Substitutions in an antibody Fv against the bacterial UPF0102 protein BWY32_03497

The surface covered by this Fv ran from a helix near the target's N-terminus, across a hydrophobic patch shared with another helix, to a hairpin near the C-terminus. All structures and binding outcomes here are computational predictions, and none has been measured experimentally.

Target sequence: MKPYNTEADLITDGGLIYTVLARGKNMNKKELGSAGENLAENYLALNKFKILKKNYRTRFGEIDIIAFKENTIFFFEVKTRKSSNYGFANEAVNRLKLNRIMNTALRYINENKQISRFNMNFSLIAIQIEAGEIDIKIIPMN

Starting Fv: VH: QVQLQESGPGLVKPSETLSLTCTVSGGSISSRYYYWTWIRQSPGKGLEWIGHIYYSGSTNYNPSLKSRLTISIDTSKTQFSLKLSSVTAADTAIYYCVRTSLTGIFTIWGQGTMVTVSS VL: DIQMTQSPSSLSASVGDRVTITCQASQDIGDWLNWYQQKPGKAPKLLIYDADDLKTGVPSRFSGSGSGTDFTFTISSLQPEDIATYFCQHSDDRSAAFGGGTKVEIK

Modelled complex:
């Protein structure tokens, strides 16, 4: 990933979103999740991902962000924590969740057959904010 | 892991310009999520905020120092710098470079460098 | 300009004692106040941010409280490794102010 955060395409104000996340002491889960997804979208755009779809839902599950980079379709789940207690490792290894995401991704591919030739990647975008520190990682969901 | 390290002369003559550089390693200096800050600590006077710079080059300075102060950033070298002109003994201090959150939390500090202003 | 008035400037206590340090802001700063520990020859280290949020990895005997203009930092049971100078800090996007510090020693 590139170290710079200055690319303009598809960018929301990541600095403002970060400030809201850093100062929001009593955000409910929905508010925290929405702010985190906006930050993840901004982060991906700055790293030259093309955003294809957000919040893709079927009766079998949902995918937070679908994006494309370098011959690969990425199916992202976004998780945001404001504390470093209990890291993201346990969430990345949940096999039932991965199966639901994979089944949902196949339906997306069937609806968009022109992209069926690309590689598929399933990853977690883990966002951690504490004490003004922000850490954003992409973690495979194998 | 991001680390900050101050460098520059430890002795400066009165009326001359104090010049320090902070080298940032283990991360990007072009982050939109942080300010790059100078703090000093003098014997008996405690901690004093000098100013900060954003990756865009935008600065804010302590009003008491503003007329003598320049903070600059060089993203290609992953460095930011401090120049304080017309120094006196009152400028003798330990100088720290600090990565600061946009919300004003001083999260990562350099080890500090002692600068003495003396004839 | 916001000024931070910290007290006491020094204190001596026994191991196991409860230690309390206060900070007053010259005007309402909400909960935008942080607490740092500085050991001799070292840079300051963040302990508590936004008045009462404990940084991960900091022992639970450290705590903070307050909002507006009056803030309190507490060590519930002083330990030998807590010998240090403690200070409060406020800043916004344009400036910062520090308390004068409190030197904590063991009797």
């Amino acid at each position: 990933m590139k170290p710079y955060n200055t690319e303009a395409d598809l960018i929301t104000d990541g600095g403002l979103i970060y400030t809201v996340l850093a100062r929001g002491k009593n955000m409910n889960k929905k508010e925290l999740g929405s702010a985190g997804e906006n930050l993840a979208e901004n982060y991906l755009a700055l790293n030259k991902f093309k955003i294809l779809k957000k919040n893709y839902r079927t009766r079998f599950g949902e995918i937070d962000i679908i994006a494309f980079k370098e011959n690969t379709i990425f199916f992202f789940e976004v998780k945001t924590r404001k504390s470093s207690n209990y890291g993201f490792a346990n969430e990345a290894v949940n096999r039932l969740k991965l199966n639901r995401i994979m089944n949902t991704a196949l339906r997306y591919i069937n609806e968009n057959k022109q992209i069926s030739r690309f590689n598929m990647n399933f990853s977690l975008i883990a966002i951690q904010i504490e004490a003004g520190e922000i850490d954003i990682k992409i973690i495979p969901m194998n | 892991q991001v680390q900050l390290q101050e460098s520059g002369p430890g002795l400066v003559k009165p009326s001359e310009t104090l010049s320090l550089t902070c080298t940032v390693s283990g991360g990007s200096i072009s982050s939109r999520y942080y300010y790059w800050t100078w703090i000093r600590q003098s014997p008996g006077k405690g901690l004093e905020w000098i100013g900060h710079i954003y990756y865009s080059g935008s600065t804010n300075y302590n009003p008491s120092l503003k007329s003598r102060l320049t903070i600059s950033i060089d993203t290609s070298k992953t460095q930011f710098s401090l120049k304080l002109s017309s120094v006196t003994a009152a400028d003798t201090a330990i100088y720290y470079c600090v990565r600061t959150s946009l919300t004003g939390i001083f999260t990562i500090w350099g080890q500090g460098t002692m600068v003495t202003v003396s004839s | 300009d916001i000024q931070m008035t910290q007290s006491p400037s020094s204190l001596s206590a026994s191991v196991g004692d409860r230690v309390t340090i206060t900070c007053q802001a010259s005007q309402d700063i909400g909960d935008w106040l942080n607490w740092y520990q500085q050991k001799p020859g070292k840079a300051p280290k963040l302990l508590i941010y936004d008045a009462d949020d404990l940084k991960t990895g900091v022992p639970s005997r450290f705590s903070g409280s307050g909002s507006g203009t009056d803030f309190t930092f507490t060590i519930s049971s002083l330990q030998p490794e807590d010998i240090a100078t403690y200070f409060c800090q406020h800043s916004d996007d344009r400036s910062a102010a520090f308390g004068g510090g409190t030197k904590v020693e063991i009797k």

Numbering is sequential along each chain. Binder residues are marked heavy or light, and unmarked residues belong to the target.

In the starting model, the heavy chain covered Y18, L39 and I134 and reached along the hairpin turn from A131 to E133. The light chain presented aspartates to R23 and K25 and also met the hairpin at E130 and A131. Each candidate was built on the current lead, initially this starting Fv, and compared with it.

1. Heavy Y34F with light S91R had no expected effect on affinity. Heavy Y34, in CDR-H1, had rested against I134 and hydrogen-bonded to its backbone. Phenylalanine, lacking the hydroxyl, lay against E133 instead, while the light-chain arginine only grazed L21 and A22. The Fv shifted, losing contacts with Y18 and R23 but gaining hydrogen bonds to N5 and E7. Those changes may have offset each other, and the lead stayed as it was.

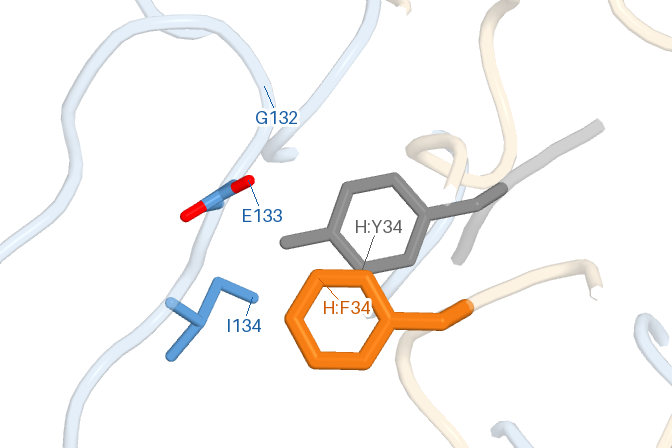
Heavy Y34F beside G132, E133 and I134, with the old side chain in gray, the new one in orange and target residues in blue. In every panel, a dashed line is a polar contact in that particular model; the text counts only contacts that most of the models share.

2. The light Y49E variant was predicted to bind far more weakly than the current lead. This framework tyrosine had lain against E130 and A131, and with glutamate there the Fv could not be placed reliably. Removing a broad ring and putting a negative charge near E130 were both plausible causes.

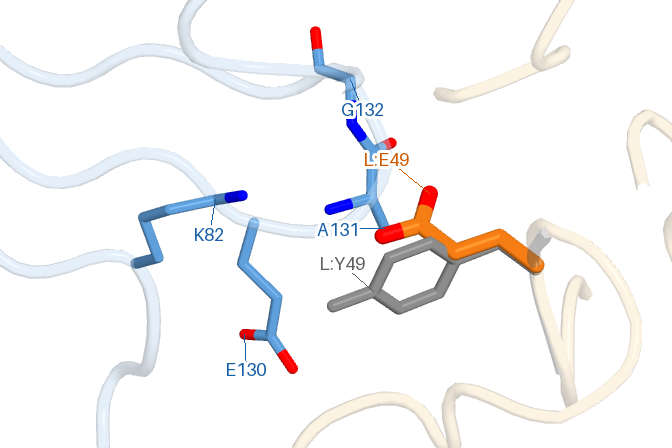
Light Y49E laid onto the earlier pose, with K82, E130, A131 and G132.

3. Heavy T103S with light W32E was probably indistinguishable from the current lead in modeled binding. Heavy T103, in CDR-H3, had touched T19 and R23, with a backbone hydrogen bond to the latter. Serine instead bonded to the backbone of L21 and touched A22. Light W32 had also leaned on R23, but its replacement found no lasting partner. As the pose moved, light D50 lost its salt bridge to R23, while light K55 gained one to E130 and heavy Y33 bonded to N42. This looked like an even trade, and neither substitution was kept.

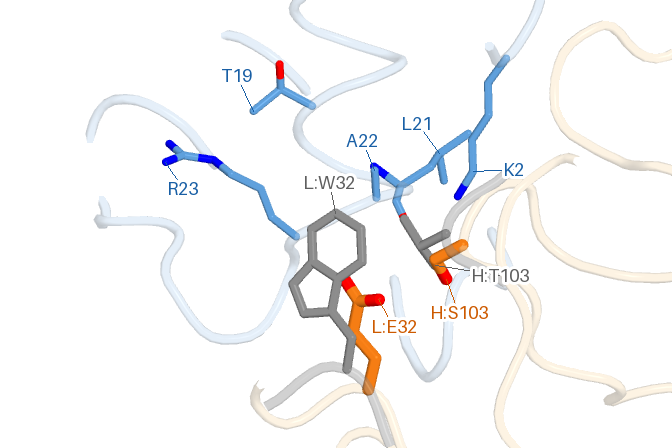
Heavy T103S and light W32E near T19, L21, A22 and R23.

4. The heavy L102E variant was expected to bind less tightly than the current lead. This CDR-H3 leucine had sat against the ring of Y18. Glutamate hydrogen-bonded to T19 instead, and the Fv shifted, taking light K55 off A131 and light T56 off S84. The new polar contacts, including one from heavy Y33 to N42, apparently did not repay the lost hydrophobic packing.

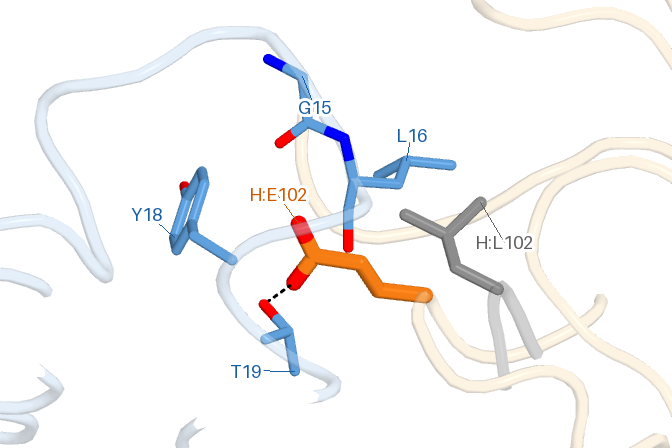
Heavy L102E alongside G15, L16, Y18 and T19.

5. The predicted effect of light Y49V on affinity was strongly detrimental. The tyrosine's contacts with E130 and A131 again gave way to a model with no dependable binding position. Valine is uncharged, so repulsion could not explain both results at this site. The likelier common cause was loss of the large ring, which a short branched side chain cannot replace.

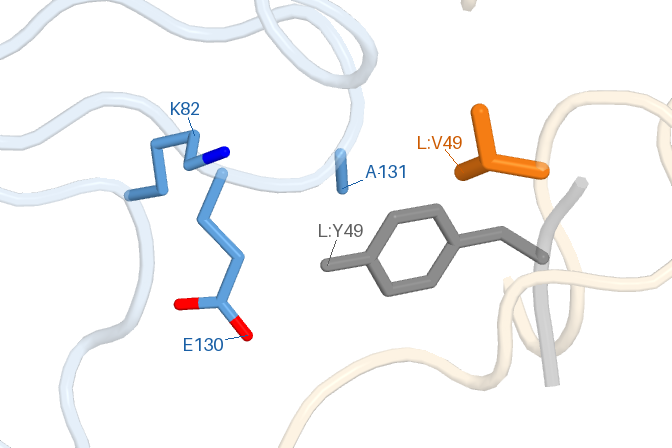
Light Y49V with K82, E130 and A131.

6. Set against the current lead, heavy I105L was predicted to bind more weakly. Both isoleucine and leucine touched A131 from CDR-H3, so the contacts did not explain the drop. Isoleucine branches closer to the backbone, which may have mattered for the shape of the loop or its fit against the turn.

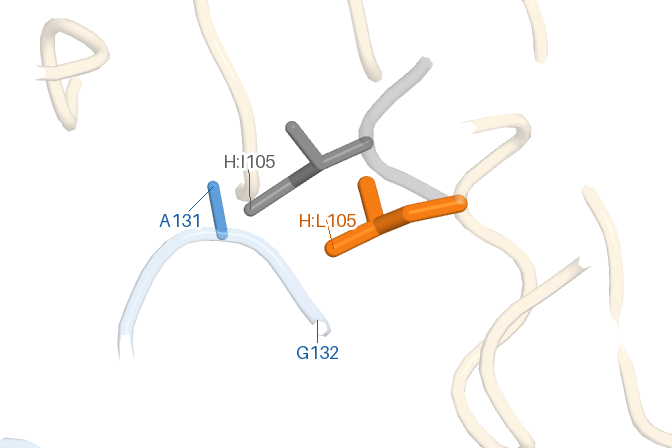
Heavy I105L next to A131 and G132.

7. Heavy T107E was flagged as probably much looser in modeled binding than the current lead. The CDR-H3 threonine had nestled against G132 and E133 and hydrogen-bonded to E133. The variant gave no trustworthy complex. A longer, acidic side chain would probably crowd the turn and repel E133, which was also the salt-bridge partner of heavy R99.

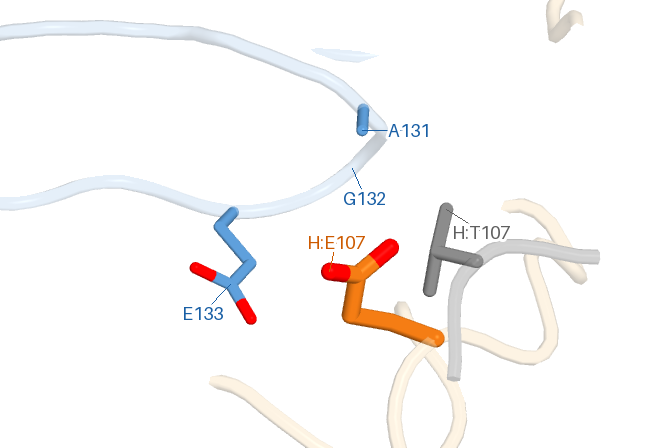
Heavy T107E facing A131, G132 and E133.

8. The heavy S101L variant was expected to bind far less tightly than the current lead. Serine at this CDR-H3 position had sat against G132, whereas the leucine variant had no well-defined pose. Glycine lets a partner come very close to the target backbone, and there was probably too little room for a bulky side chain.

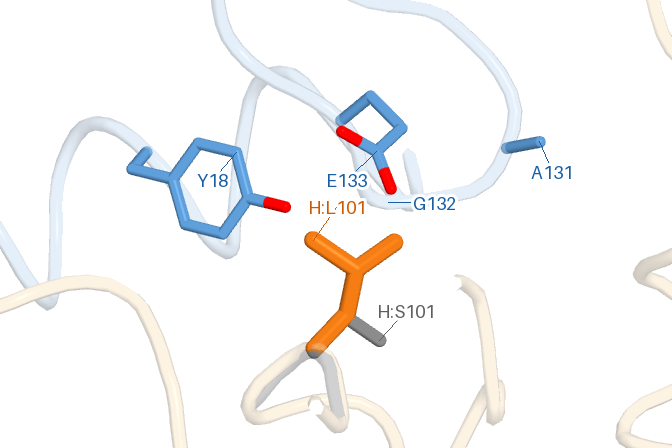
Heavy S101L laid onto the earlier pose, among Y18, A131, G132 and E133.

9. Heavy Y33L with heavy T103E had a detrimental effect on predicted affinity. Heavy Y33, in CDR-H1, had spanned the hydrophobic patch of Y18, L39 and I134, while heavy T103 had met T19 and R23. The pair left the binding position uncertain. Leucine might have underfilled the patch, or glutamate might have suited the helix poorly, but the two effects could not be separated.

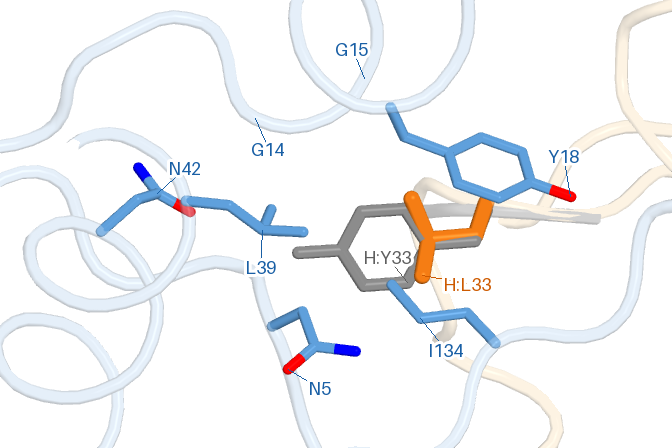
Heavy Y33L laid onto the earlier pose, with surrounding residues including Y18, L39, N42 and I134.

10. The heavy I108N variant was predicted to bind tighter than the current lead. This isoleucine at the end of CDR-H3 had only brushed E133, and asparagine made no persistent contact with the target. Nearby, heavy I105 gained contact with G132, while heavy T107 lost its hydrogen bond to E133. The benefit may have come indirectly from how the loop settled, though the contacts left the cause unclear. This candidate became the lead.

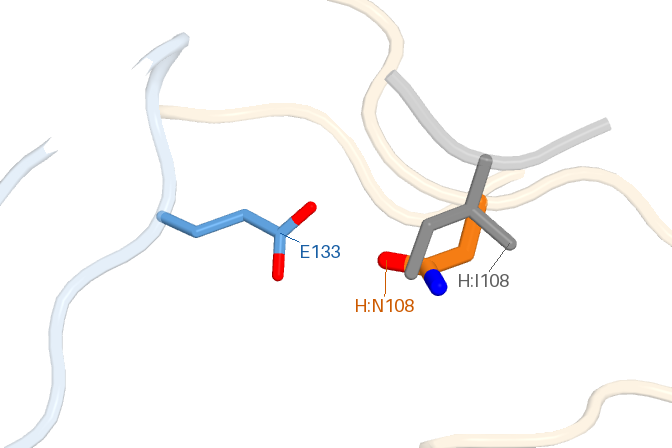
Heavy I108N near E133.

11. Heavy I105L, now on the new lead, was flagged for a large predicted loss of affinity. Leucine touched A131 and G132 just as isoleucine had. The only added interaction was an unfavorable approach of light D93 to the similarly charged E7, which hardly explained so large a drop. With losses in both backgrounds, the position appeared sensitive to side-chain shape even when hydrophobicity was preserved.

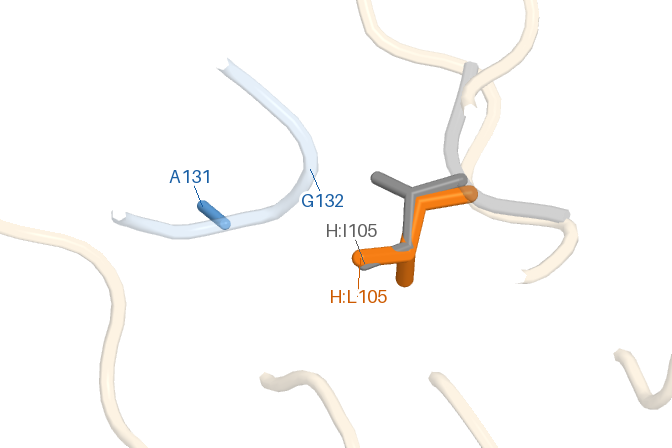
Heavy I105L against A131 and G132.

12. The variant combining heavy T59W and light D53L was expected to bind more tightly than the current lead. Heavy T59, in CDR-H2, had made no regular target contact, whereas the larger tryptophan reached E7. In CDR-L2, light D53 gave up its salt bridge to K25, and leucine lay against that lysine, whose long aliphatic stem can accept a nonpolar neighbor. Other light-chain aspartates remained to pair with the charge. Heavy Y54 also gained a hydrogen bond to T12. Neither substitution could be credited alone, and both were carried forward.

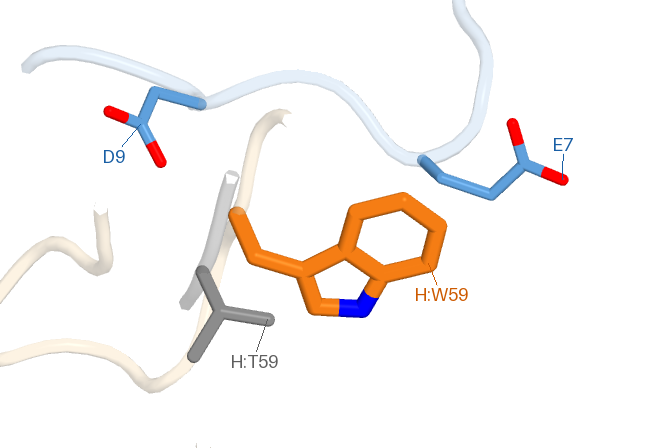
Heavy T59W near E7 and D9.

13. The computed effect of heavy Y33K on affinity was severely detrimental. In the current lead, the tyrosine touched G14, Y18, L39, I134 and I136, and with lysine no convincing complex emerged. The substitution removed a flat ring and brought a charge into a largely nonpolar pocket, where shedding its water would probably be costly.

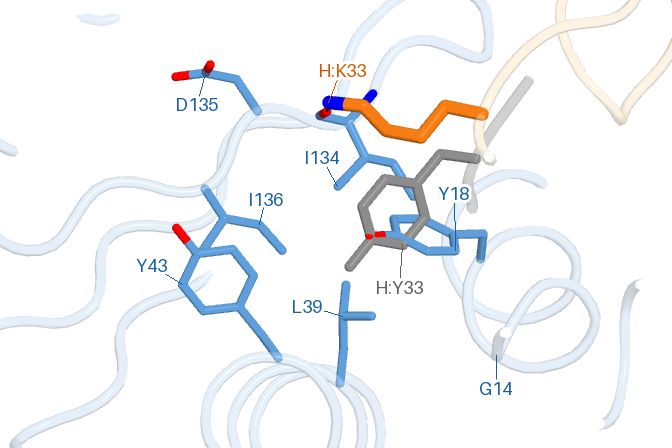
Heavy Y33K among target residues including G14, Y18, L39, I134 and I136.

14. Compared with the current lead, heavy T103L was modeled as the weaker binder. Leucine kept the contacts with T19 and R23 and added A22, but the backbone hydrogen bond to R23 disappeared. The extra bulk may have held the loop away from that bond. Serine had also lost it in candidate 3 without a net penalty, though with a second substitution and a different pose.

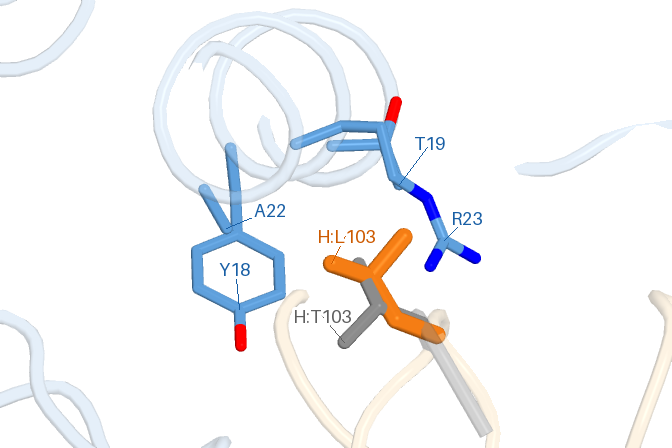
Heavy T103L beside Y18, T19, A22 and R23.

15. Heavy Y33S with heavy Y35F was probably looser in modeled binding than the current lead. Serine gave up the tyrosine's whole hydrophobic patch and touched only I17, while the phenylalanine met L10 where heavy Y35 had met D9. The Fv shifted, bringing CDR-H3 into new helix contacts but separating heavy Y54 from I11 and T12. An emptied pocket would fit the other results at heavy position 33, although the second substitution could have contributed.

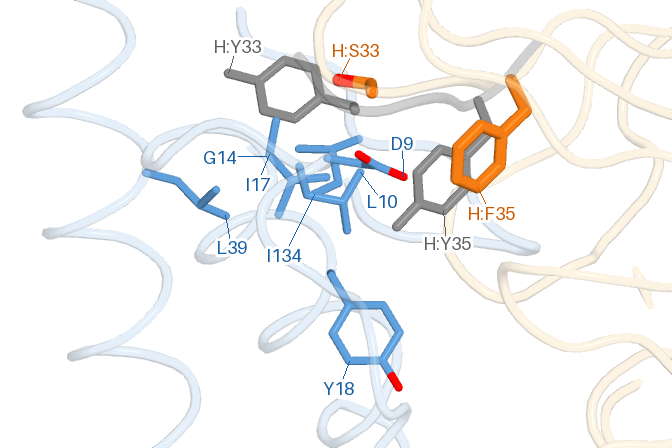
Heavy Y33S and heavy Y35F, with D9, L10, I17, Y18, L39 and I134 nearby.

16. The variant with heavy Y33F and light R94K was predicted to bind less tightly than the current lead. Phenylalanine retained Y18, L39, I134 and I136 but no longer touched G14, and heavy Y54 lost its hydrogen bond to T12. Neither arginine nor lysine at light position 94, in CDR-L3, engaged the target consistently. The tyrosine hydroxyl may have helped seat CDR-H1, but an indirect effect of the light-chain substitution could not be excluded.

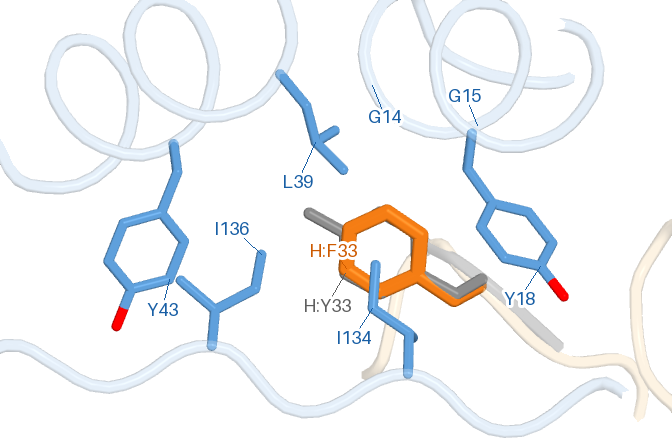
Heavy Y33F surrounded by residues including G14, Y18, L39, I134 and I136.

17. Heavy R32E had a beneficial effect on predicted affinity. This CDR-H1 arginine had formed a salt bridge with D13 in the starting model, but in the current lead it merely rested against T12 and L46. Glutamate hydrogen-bonded to T12 and N42 and touched G14, while heavy Y54 traded contact with L10 for packing against T12. The shorter hydrogen-bond acceptor seemed to suit these polar neighbors better, and the substitution was kept.

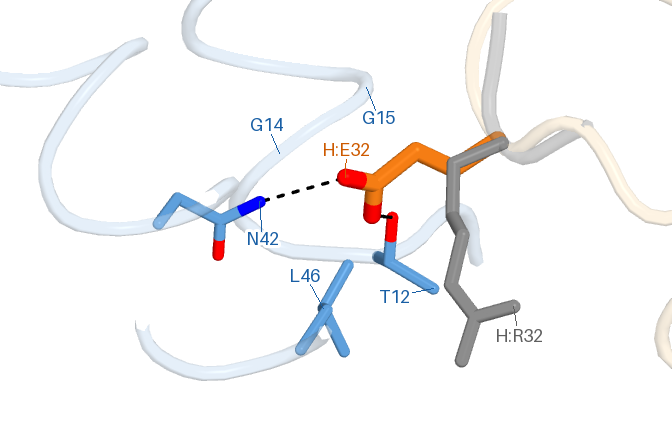
Heavy R32E among T12, G14, G15, N42 and L46.

The best design overall was candidate 17, carrying heavy R32E, T59W and I108N together with light D53L. It was predicted to bind far better than the starting Fv, with a confidently modeled interface.

Final Fv: VH: QVQLQESGPGLVKPSETLSLTCTVSGGSISSEYYYWTWIRQSPGKGLEWIGHIYYSGSWNYNPSLKSRLTISIDTSKTQFSLKLSSVTAADTAIYYCVRTSLTGIFTNWGQGTMVTVSS VL: DIQMTQSPSSLSASVGDRVTITCQASQDIGDWLNWYQQKPGKAPKLLIYDADLLKTGVPSRFSGSGSGTDFTFTISSLQPEDIATYFCQHSDDRSAAFGGGTKVEIK

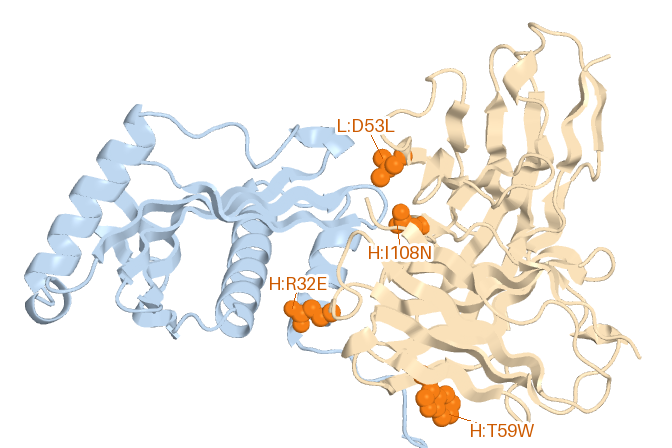
The final complex, with the target in pale blue, the binder in pale orange and side chains that differ from the start as orange spheres.

Taken together, the predictions favored large aromatic side chains at two sites: heavy Y33 in the pocket of Y18, L39, I134 and I136, and light Y49 beside A131. Against the hairpin turn they favored a close fit, with small heavy S101, beta-branched heavy I105 and neutral heavy T107, while heavy R99 paired with E133. Along the N-terminal helix they preferred hydrophobic heavy L102 against Y18 and compact heavy T103 by T19 and R23.

Around this core, the models favored hydrogen-bonding partners for T12 and N42, supplied by heavy E32 and, for T12, heavy Y54. Light D31, D50 and D52 complemented R23 and K25, leaving room for leucine at light position 53. Heavy N108 and W59 came with predicted gains, although neither held a steady target contact in the final model. The changes to avoid, on these predictions, were stripping either key aromatic ring, adding bulk against G132, placing an acid beside E133, and putting charge into the hydrophobic contacts around Y18.